Swapping side chains on a minibinder for an archaeal P-II protein

The target, a P-II family nitrogen regulator from Archaea: MKTMVKIFVDHEHLVRVINSLTELGITGFYLIEYQGMAPTNWKSFQLSEDPDMALKAIRDHSEPGVMVNTVVGPDKCQRLIKELEEALKGIRFTIIGHQVNSIKVKGDDNTHAKPK

The starting binder, 64 residues long: SAYVLGDDPDVRARVYRIGEDEYLLVVAYRFEDRDGRPHVLVVLVRVPSPEAAEALAREFAGPQ

A model of the two together, with the target as the first chain:
């Protein structure tokens, strides 16, 4: 079973994340830059359906960040988390994992026929 | 620091039109850390079209 791992950090710490991925031999990853915030009281956090109100609620409280995304097997997932806890010690970060139960292949490029 | 592993977080996304050819994708992740403490991570990305917003929303939401 594979896990899609999303790693969220402030942009200034991206190099630490990339180095950790590289140390573990994880080369299949991509990133998306974002502006983000982490409200401390999620029960009172709400996004208005009115765009002007929603923008006002999050304006000036966001910081530049990067989401790094990769898909790994279970043993590399555990090692990646432990590696990142060390590499990002004292740094705010978030790791979110999604289980990937199936792989969909479009087209006719999957022609290997030798199971081991 | 806060993280979730092996669990699908509560993920919600909204797209706001903020101008001509200007859209704001907002994604909120709601999760609990190891101590059971609640967190929200909010991601905001400016995109040029609703189609770009939908594509990015799928990337942030993950396979589920």
């Amino acid at each position: 079973m594979k896990t899609m791992v999303k790693i969220f950090v402030d942009h200034e710490h991206l190099v630490r994340v990339i180095n950790s991925l590289t140390e573990l031999g994880i080369t299949g990853f991509y990133l998306i830059e974002y502006q983000g915030m982490a409200p401390t009281n999620w029960k009172s956090f709400q996004l208005s359906e009115d765009p002007d109100m929603a923008l006002k609620a999050i304006r000036d409280h966001s910081e530049p960040g990067v989401m790094v995304n990769t898909v790994v097997g279970p043993d590399k997932c555990q090692r990646l988390i432990k590696e990142l806890e060390e590499a990002l010690k004292g740094i705010r970060f978030t790791i979110i994992g999604h289980q990937v139960n199936s792989i969909k292949v479009k087209g006719d490029d999957n022609t290997h026929a030798k199971p081991k | 620091s806060a993280y979730v592993l092996g669990d699908d977080p509560d993920v919600r996304a909204r797209v706001y039109r903020i101008g001509e050819d200007e859209y704001l994708l907002v994604v909120a992740y709601r999760f609990e850390d190891r101590d059971g403490r609640p967190h929200v991570l909010v991601v905001l990305v400016r995109v040029p079209s609703p189609e770009a917003a939908e594509a990015l929303a799928r990337e942030f939401a993950g396979p589920q």

The site offers two exposed strand edges. Binder strand 1 pairs with target F93 to G97, and strand 4 with target Q35 to M37. Binder side chains cover the sheet around target F8, I32 and I96, and meet a loop and helix carrying target W42, F45, L55 and I58.

All structures and effects on binding here are computed, not measured. Each trial modifies the best design so far, and residues belong to the binder unless marked as the target's.

1. What does L5V do to predicted binding? Result: Improvement. On strand 1, leucine rests against target I81, whereas valine only grazes target I95. Elsewhere, V26 reaches target I58. The shorter, β-branched side chain may suit the paired strand better. The swap is kept.

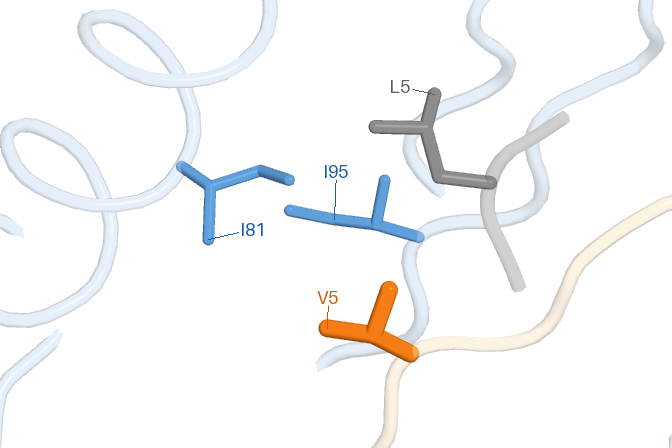
L5V near target I81 and I95, with the old binder laid onto the new pose, the old side chain gray, the new one orange and target residues blue. Only one of the repeated predictions is pictured each time, with dashes for its possible hydrogen bonds; the discussion ignores those that don't recur across predictions.

2. How does binding shift, if at all, with R34K? Result: It is predicted to shift downward. This loop arginine, initially salt-bridged to target E85, now only brushes target Q78 and I81. Lysine keeps the charge but finds no lasting contact, perhaps because its reach is shorter. R34 stays.

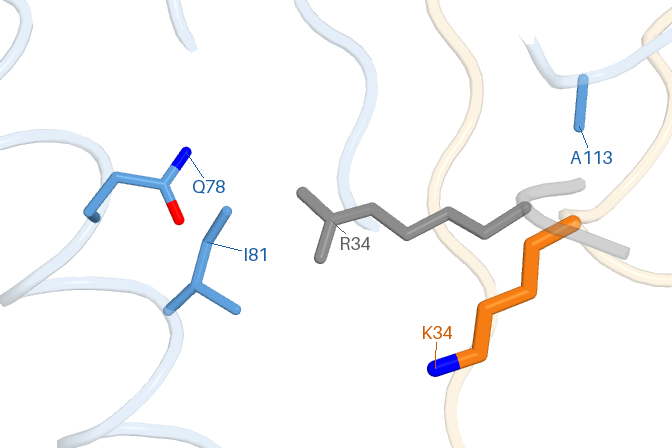
R34K with target Q78, I81 and A113.

3. How does L41H affect recognition of the target? Result: Modelled recognition suffers. On strand 4, leucine lies against target F8, A38, P39 and T94. Histidine meets target F8 and Y34 and hydrogen-bonds to target T94, but the binder moves and V42 loses its backbone pairing with target M37. This largely nonpolar patch seems to prefer leucine, which stays.

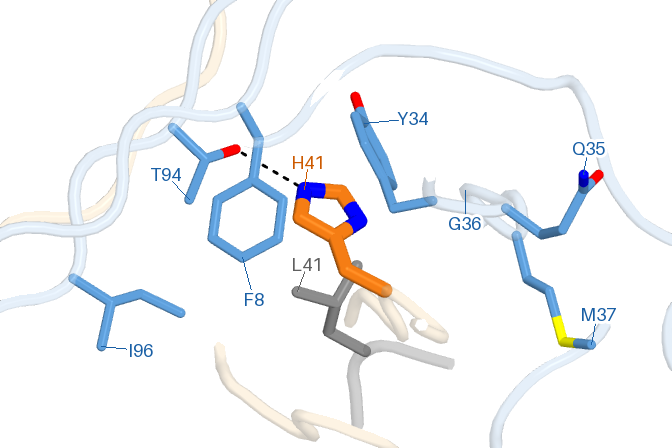
L41H among target F8, Y34, M37 and T94.

4. What verdict describes the predicted effect of A2N? Result: Improvement. Alanine, in the opening loop, pairs backbone to backbone with target F93. Asparagine lies against that residue and bonds to its backbone through the side chain. An amide can satisfy exposed backbone groups as a methyl cannot, which may explain the gain. V40 also adds a backbone bond to target T40. The swap is kept.

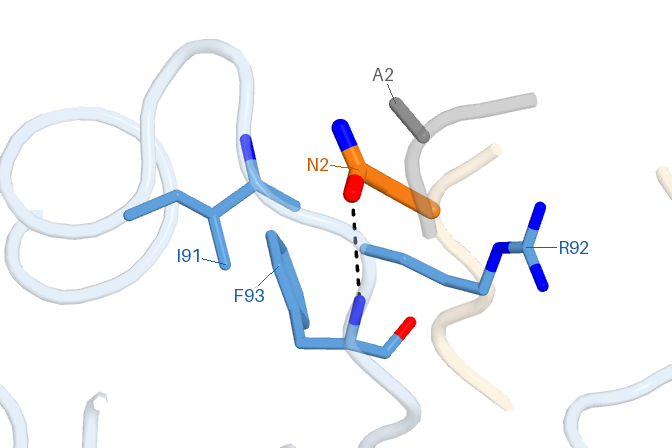
A2N beside target I91, R92 and F93.

5. Does binding shift with N2H? Result: The prediction moves downward. Histidine gives up the side-chain bond to target F93 for backbone pairing and leans on target G90, while Y3 and V4 change partners along the target strand. The ring may be a poor substitute for the amide's bonding geometry. N2 stays.

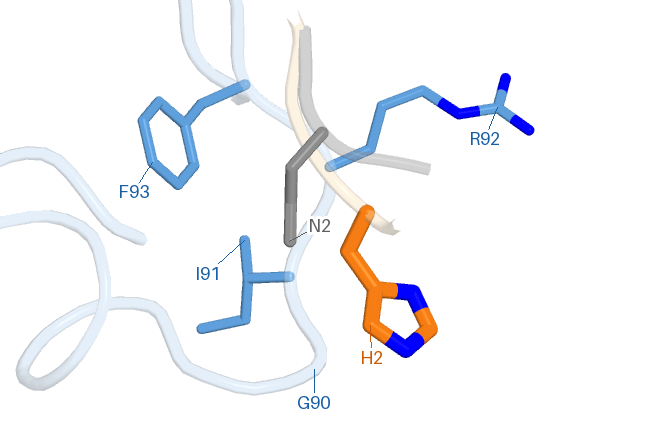
N2H beside target G90 to F93.

6. What happens to recognition with D8N? Result: It is predicted to suffer. The loop aspartate touches and hydrogen-bonds to target H98. Asparagine instead pairs through its backbone with target G97, and Y3 loses its backbone bond to target I95. The carboxylate may be a better partner for the histidine. D8 stays.

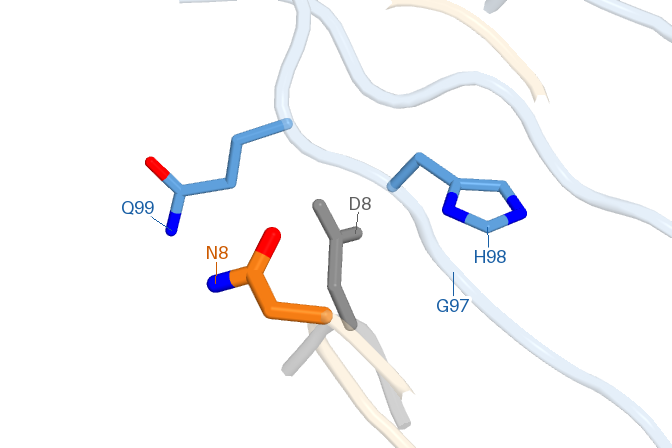
D8N with target G97, H98 and Q99.

7. What follows for predicted binding from S1L? Result: Decline. The terminal serine skims target R92 and F93, while leucine finds no stable partner, and the contacts of N2 and Y3 rearrange. The larger nonpolar group appears to have nowhere to bury itself. S1 stays.

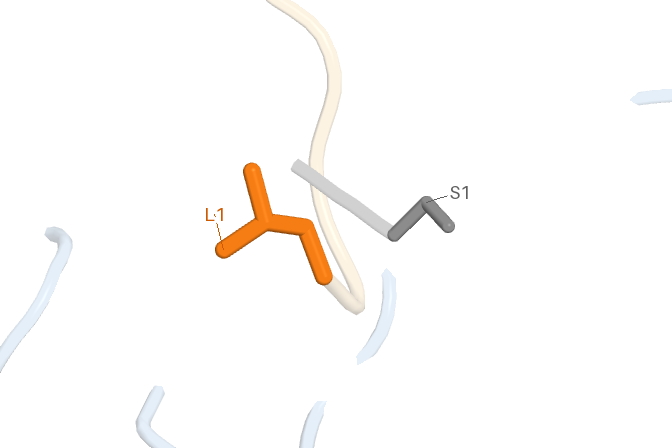
S1L, with the old binder laid onto the new pose and no target residue near enough to draw.

8. Which way, if either, does R14F move binding? Result: Downward, in the prediction. Arginine on strand 2 forms a salt bridge with target E49. Phenylalanine instead touches P115 in the target's tail, probably a poor exchange for a charge pair. R14 stays.

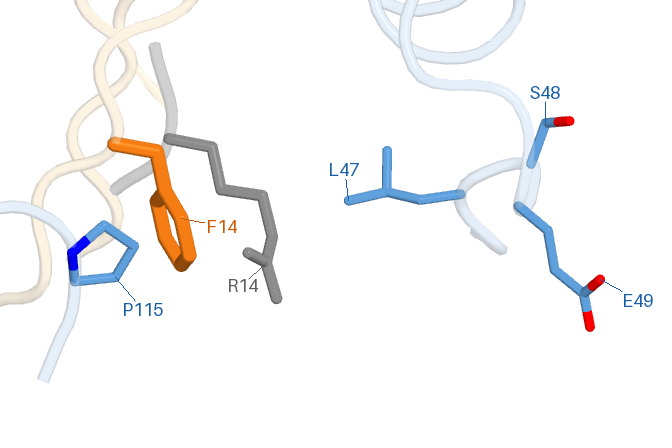
R14F with target L47, S48, E49 and P115.

9. How well does the binder recognise the target with L44A? Result: Predicted recognition suffers badly. Leucine on strand 4 pairs with the backbone of target Q35 and nestles against target Q35, G36 and I58. The alanine variant cannot be placed reliably, so lost packing is only a possible explanation, specific to this version of the binder. The swap is dropped.

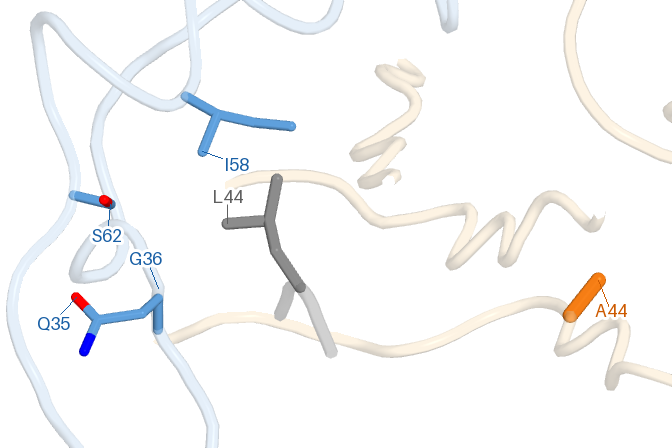
L44A laid onto the earlier design's pose, near target Q35, G36, I58 and S62.

10. Which word sums up the computed effect of A13P? Result: Improvement. Neither residue holds a target contact from this strand 2 position. Proline restricts the backbone and might help shape the binder. N2 now pairs with target F93 and Y3 meets target E85 and F93, but similar rearrangements accompany losing swaps, so the contacts do not explain the gain. The swap is kept.

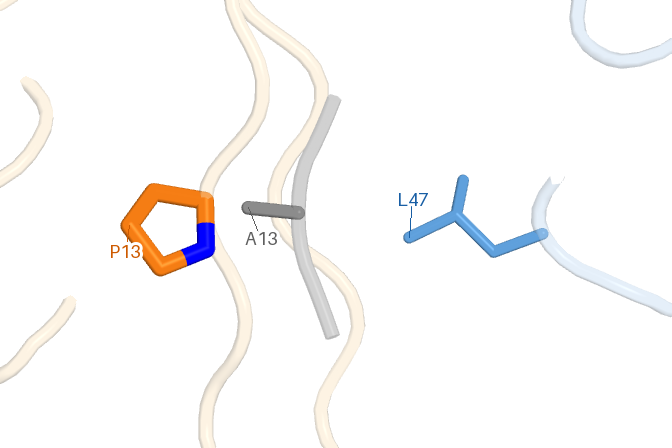
A13P with target L47.

11. How does binding shift, if at all, with L44A/G62S? Result: It is expected to shift downward. A44 retains the backbone bond to target Q35 and contact with target I58, but loses leucine's packing against target Q35. Near the binder's end, G62 grazes target M4 and K6, whereas serine touches and hydrogen-bonds to target H98. Neither swap can be blamed separately, and both are dropped.

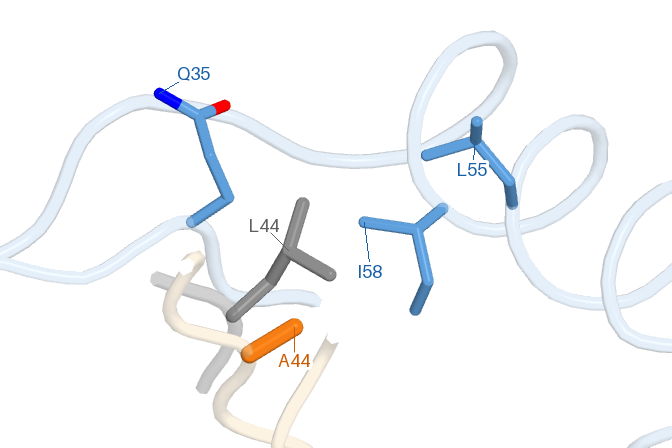
L44A with target Q35, L55 and I58.

12. What does P38R mean for recognition? Result: Modelled recognition suffers greatly. Both residues lie against target W42 from strand 4. Farther away, D8 loses its bond to target Q99, and F60 trades target Y34 for target F8. These changes hardly explain so large a fall, though proline's rigidity may matter. P38 stays.

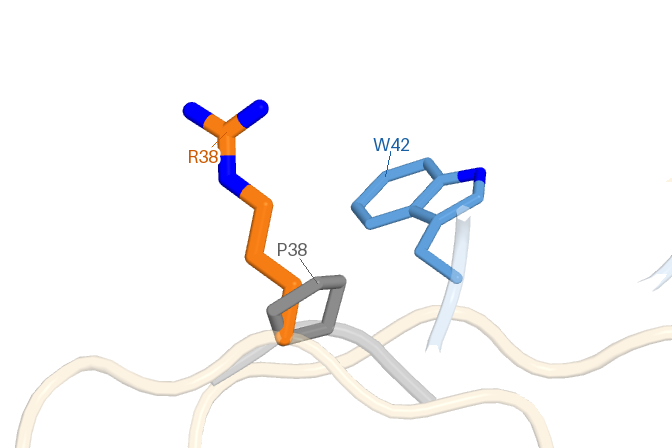
P38R beside target W42.

13. Briefly, what does A61K do to predicted binding? Result: Steep decline. At this helix position, alanine and lysine alike only brush target K6 and H98, and F60 loses contact with target Y34. A positive charge near target K6 could be unfavorable, but the contacts leave the size of the drop unexplained. A61 stays.

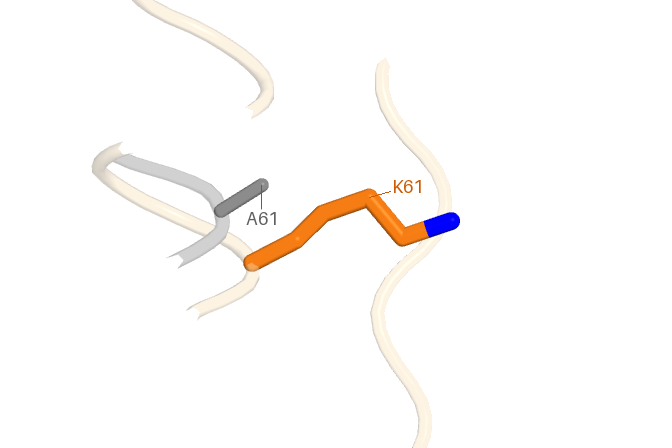
A61K, with no target residue near enough to draw.

14. Does L44A/V45Q move binding either way? Result: The prediction shifts upward. A44 again sheds packing against target Q35 while keeping their backbone bond and its contact with target I58. Next door, valine's contact with target Y34 gives way to a glutamine hydrogen bond to the backbone of target E33, which may secure the strand edge. The earlier losses with L44A point toward glutamine, but V45Q is never tried alone. Both swaps are kept.

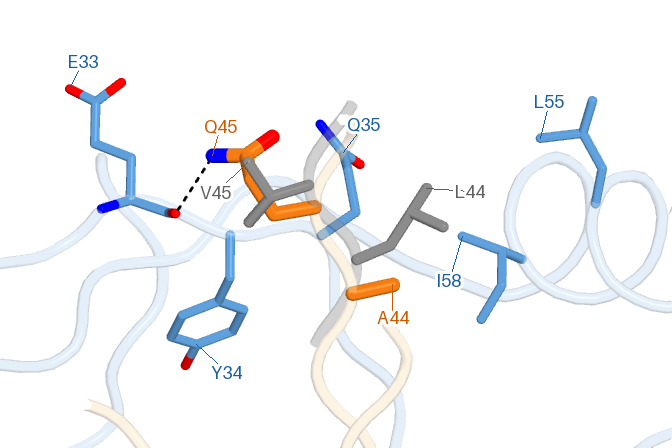
L44A/V45Q with target E33, Y34, Q35 and I58.

15. Is recognition any different with R30I? Result: It looks essentially the same in the prediction. Arginine on strand 3 only skims target W42 and F45, and isoleucine makes no lasting contact, so little seems to be at stake. V5 settles against target I95 without evident benefit. R30 stays.

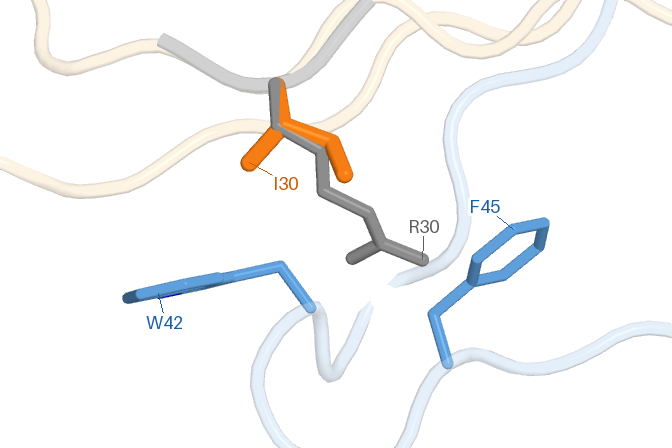
R30I with target W42 and F45.

16. What is the predicted consequence of Y3A/D8E? Result: Decline. Alanine on strand 1 still touches target E85 and F93 but lacks tyrosine's hydrogen bond to that glutamate. E8 preserves the bonds to target G97 and Q99 and adds contact with target H98. Meanwhile, N2 loses its bonds to the backbone of target L88 and I91. A loosened strand end is plausible, though the swaps' effects cannot be separated. Both are dropped.

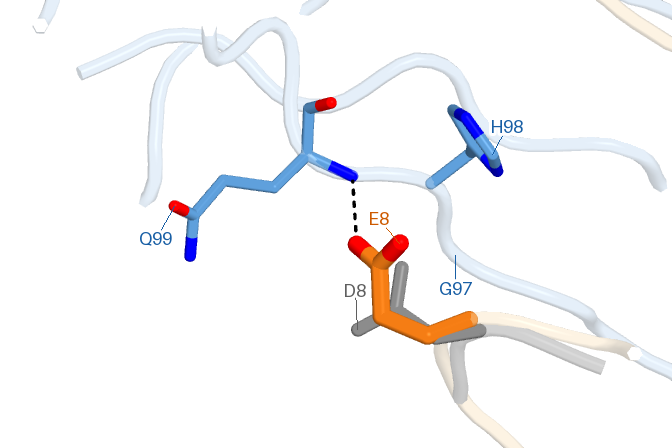
D8E with target G97, H98 and Q99.

17. What shift in binding, if any, comes with G6V? Result: A downward one is predicted. Both residues pair strand 1 with the backbone of target I95 and G97. With valine, D8 bonds to target H98 instead of target Q99, P9 leaves target H98, and F31 leaves target I96. The added bulk may displace these neighbors. G6 stays.

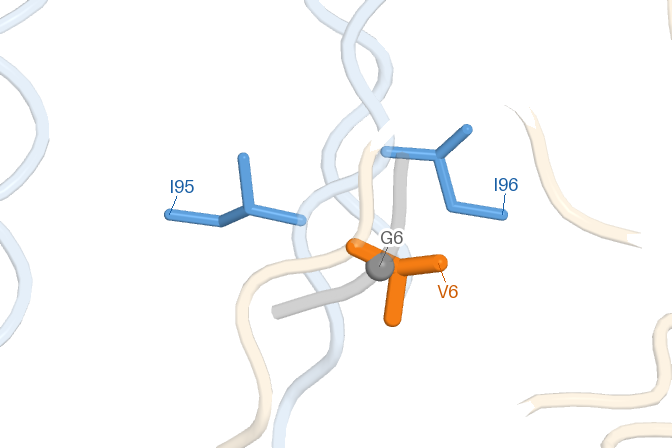
G6V beside target I95 and I96.

18. How does recognition respond to E59L? Result: Modelled recognition is essentially unchanged. The helix glutamate hydrogen-bonds to target Y30 and rests on target I32. Leucine lies against target Y30 and bonds to it through its own backbone. Contacts gained by Y29 and H39 may offset those lost by D8 and P63. E59 stays.

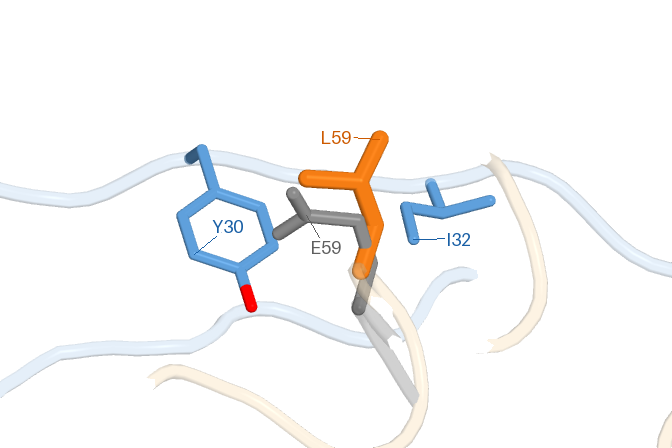
E59L with target Y30 and I32.

The best design overall carries A2N/L5V/A13P/L44A/V45Q. It has a confidently modelled interface and is predicted to bind far better than the start.

Its sequence: SNYVVGDDPDVRPRVYRIGEDEYLLVVAYRFEDRDGRPHVLVVAQRVPSPEAAEALAREFAGPQ

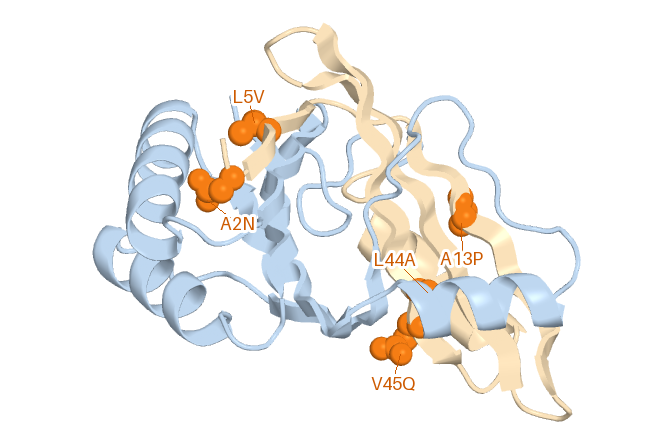
The final complex, with the target pale blue, the binder pale orange and side chains that differ from the start as orange spheres.

The predictions favor a binder that pairs with both target strand edges. Along target F93 to G97, they favor an amide at binder position 2, valine at 5, glycine at 6 and aspartate over asparagine at 8, with Y3 and V4 retained. Along target E33 to M37, they favor nonpolar L41, backbone pairing through positions 42 and 44, and alanine at 44 only alongside glutamine at 45. Aromatic Y29 and F60 cover the target's sheet, while Y16, I18 and L24 meet the helix around target L55, though none of these is varied.

Away from the closest packing, the predictions prefer proline at 13 and 38 and arginine at 14 and 34, and they tolerate nonpolar swaps at 30 and 59. They disfavor added bulk at 1 and 6, histidine at 2 and 41, and especially long, positively charged side chains at 38 and 61.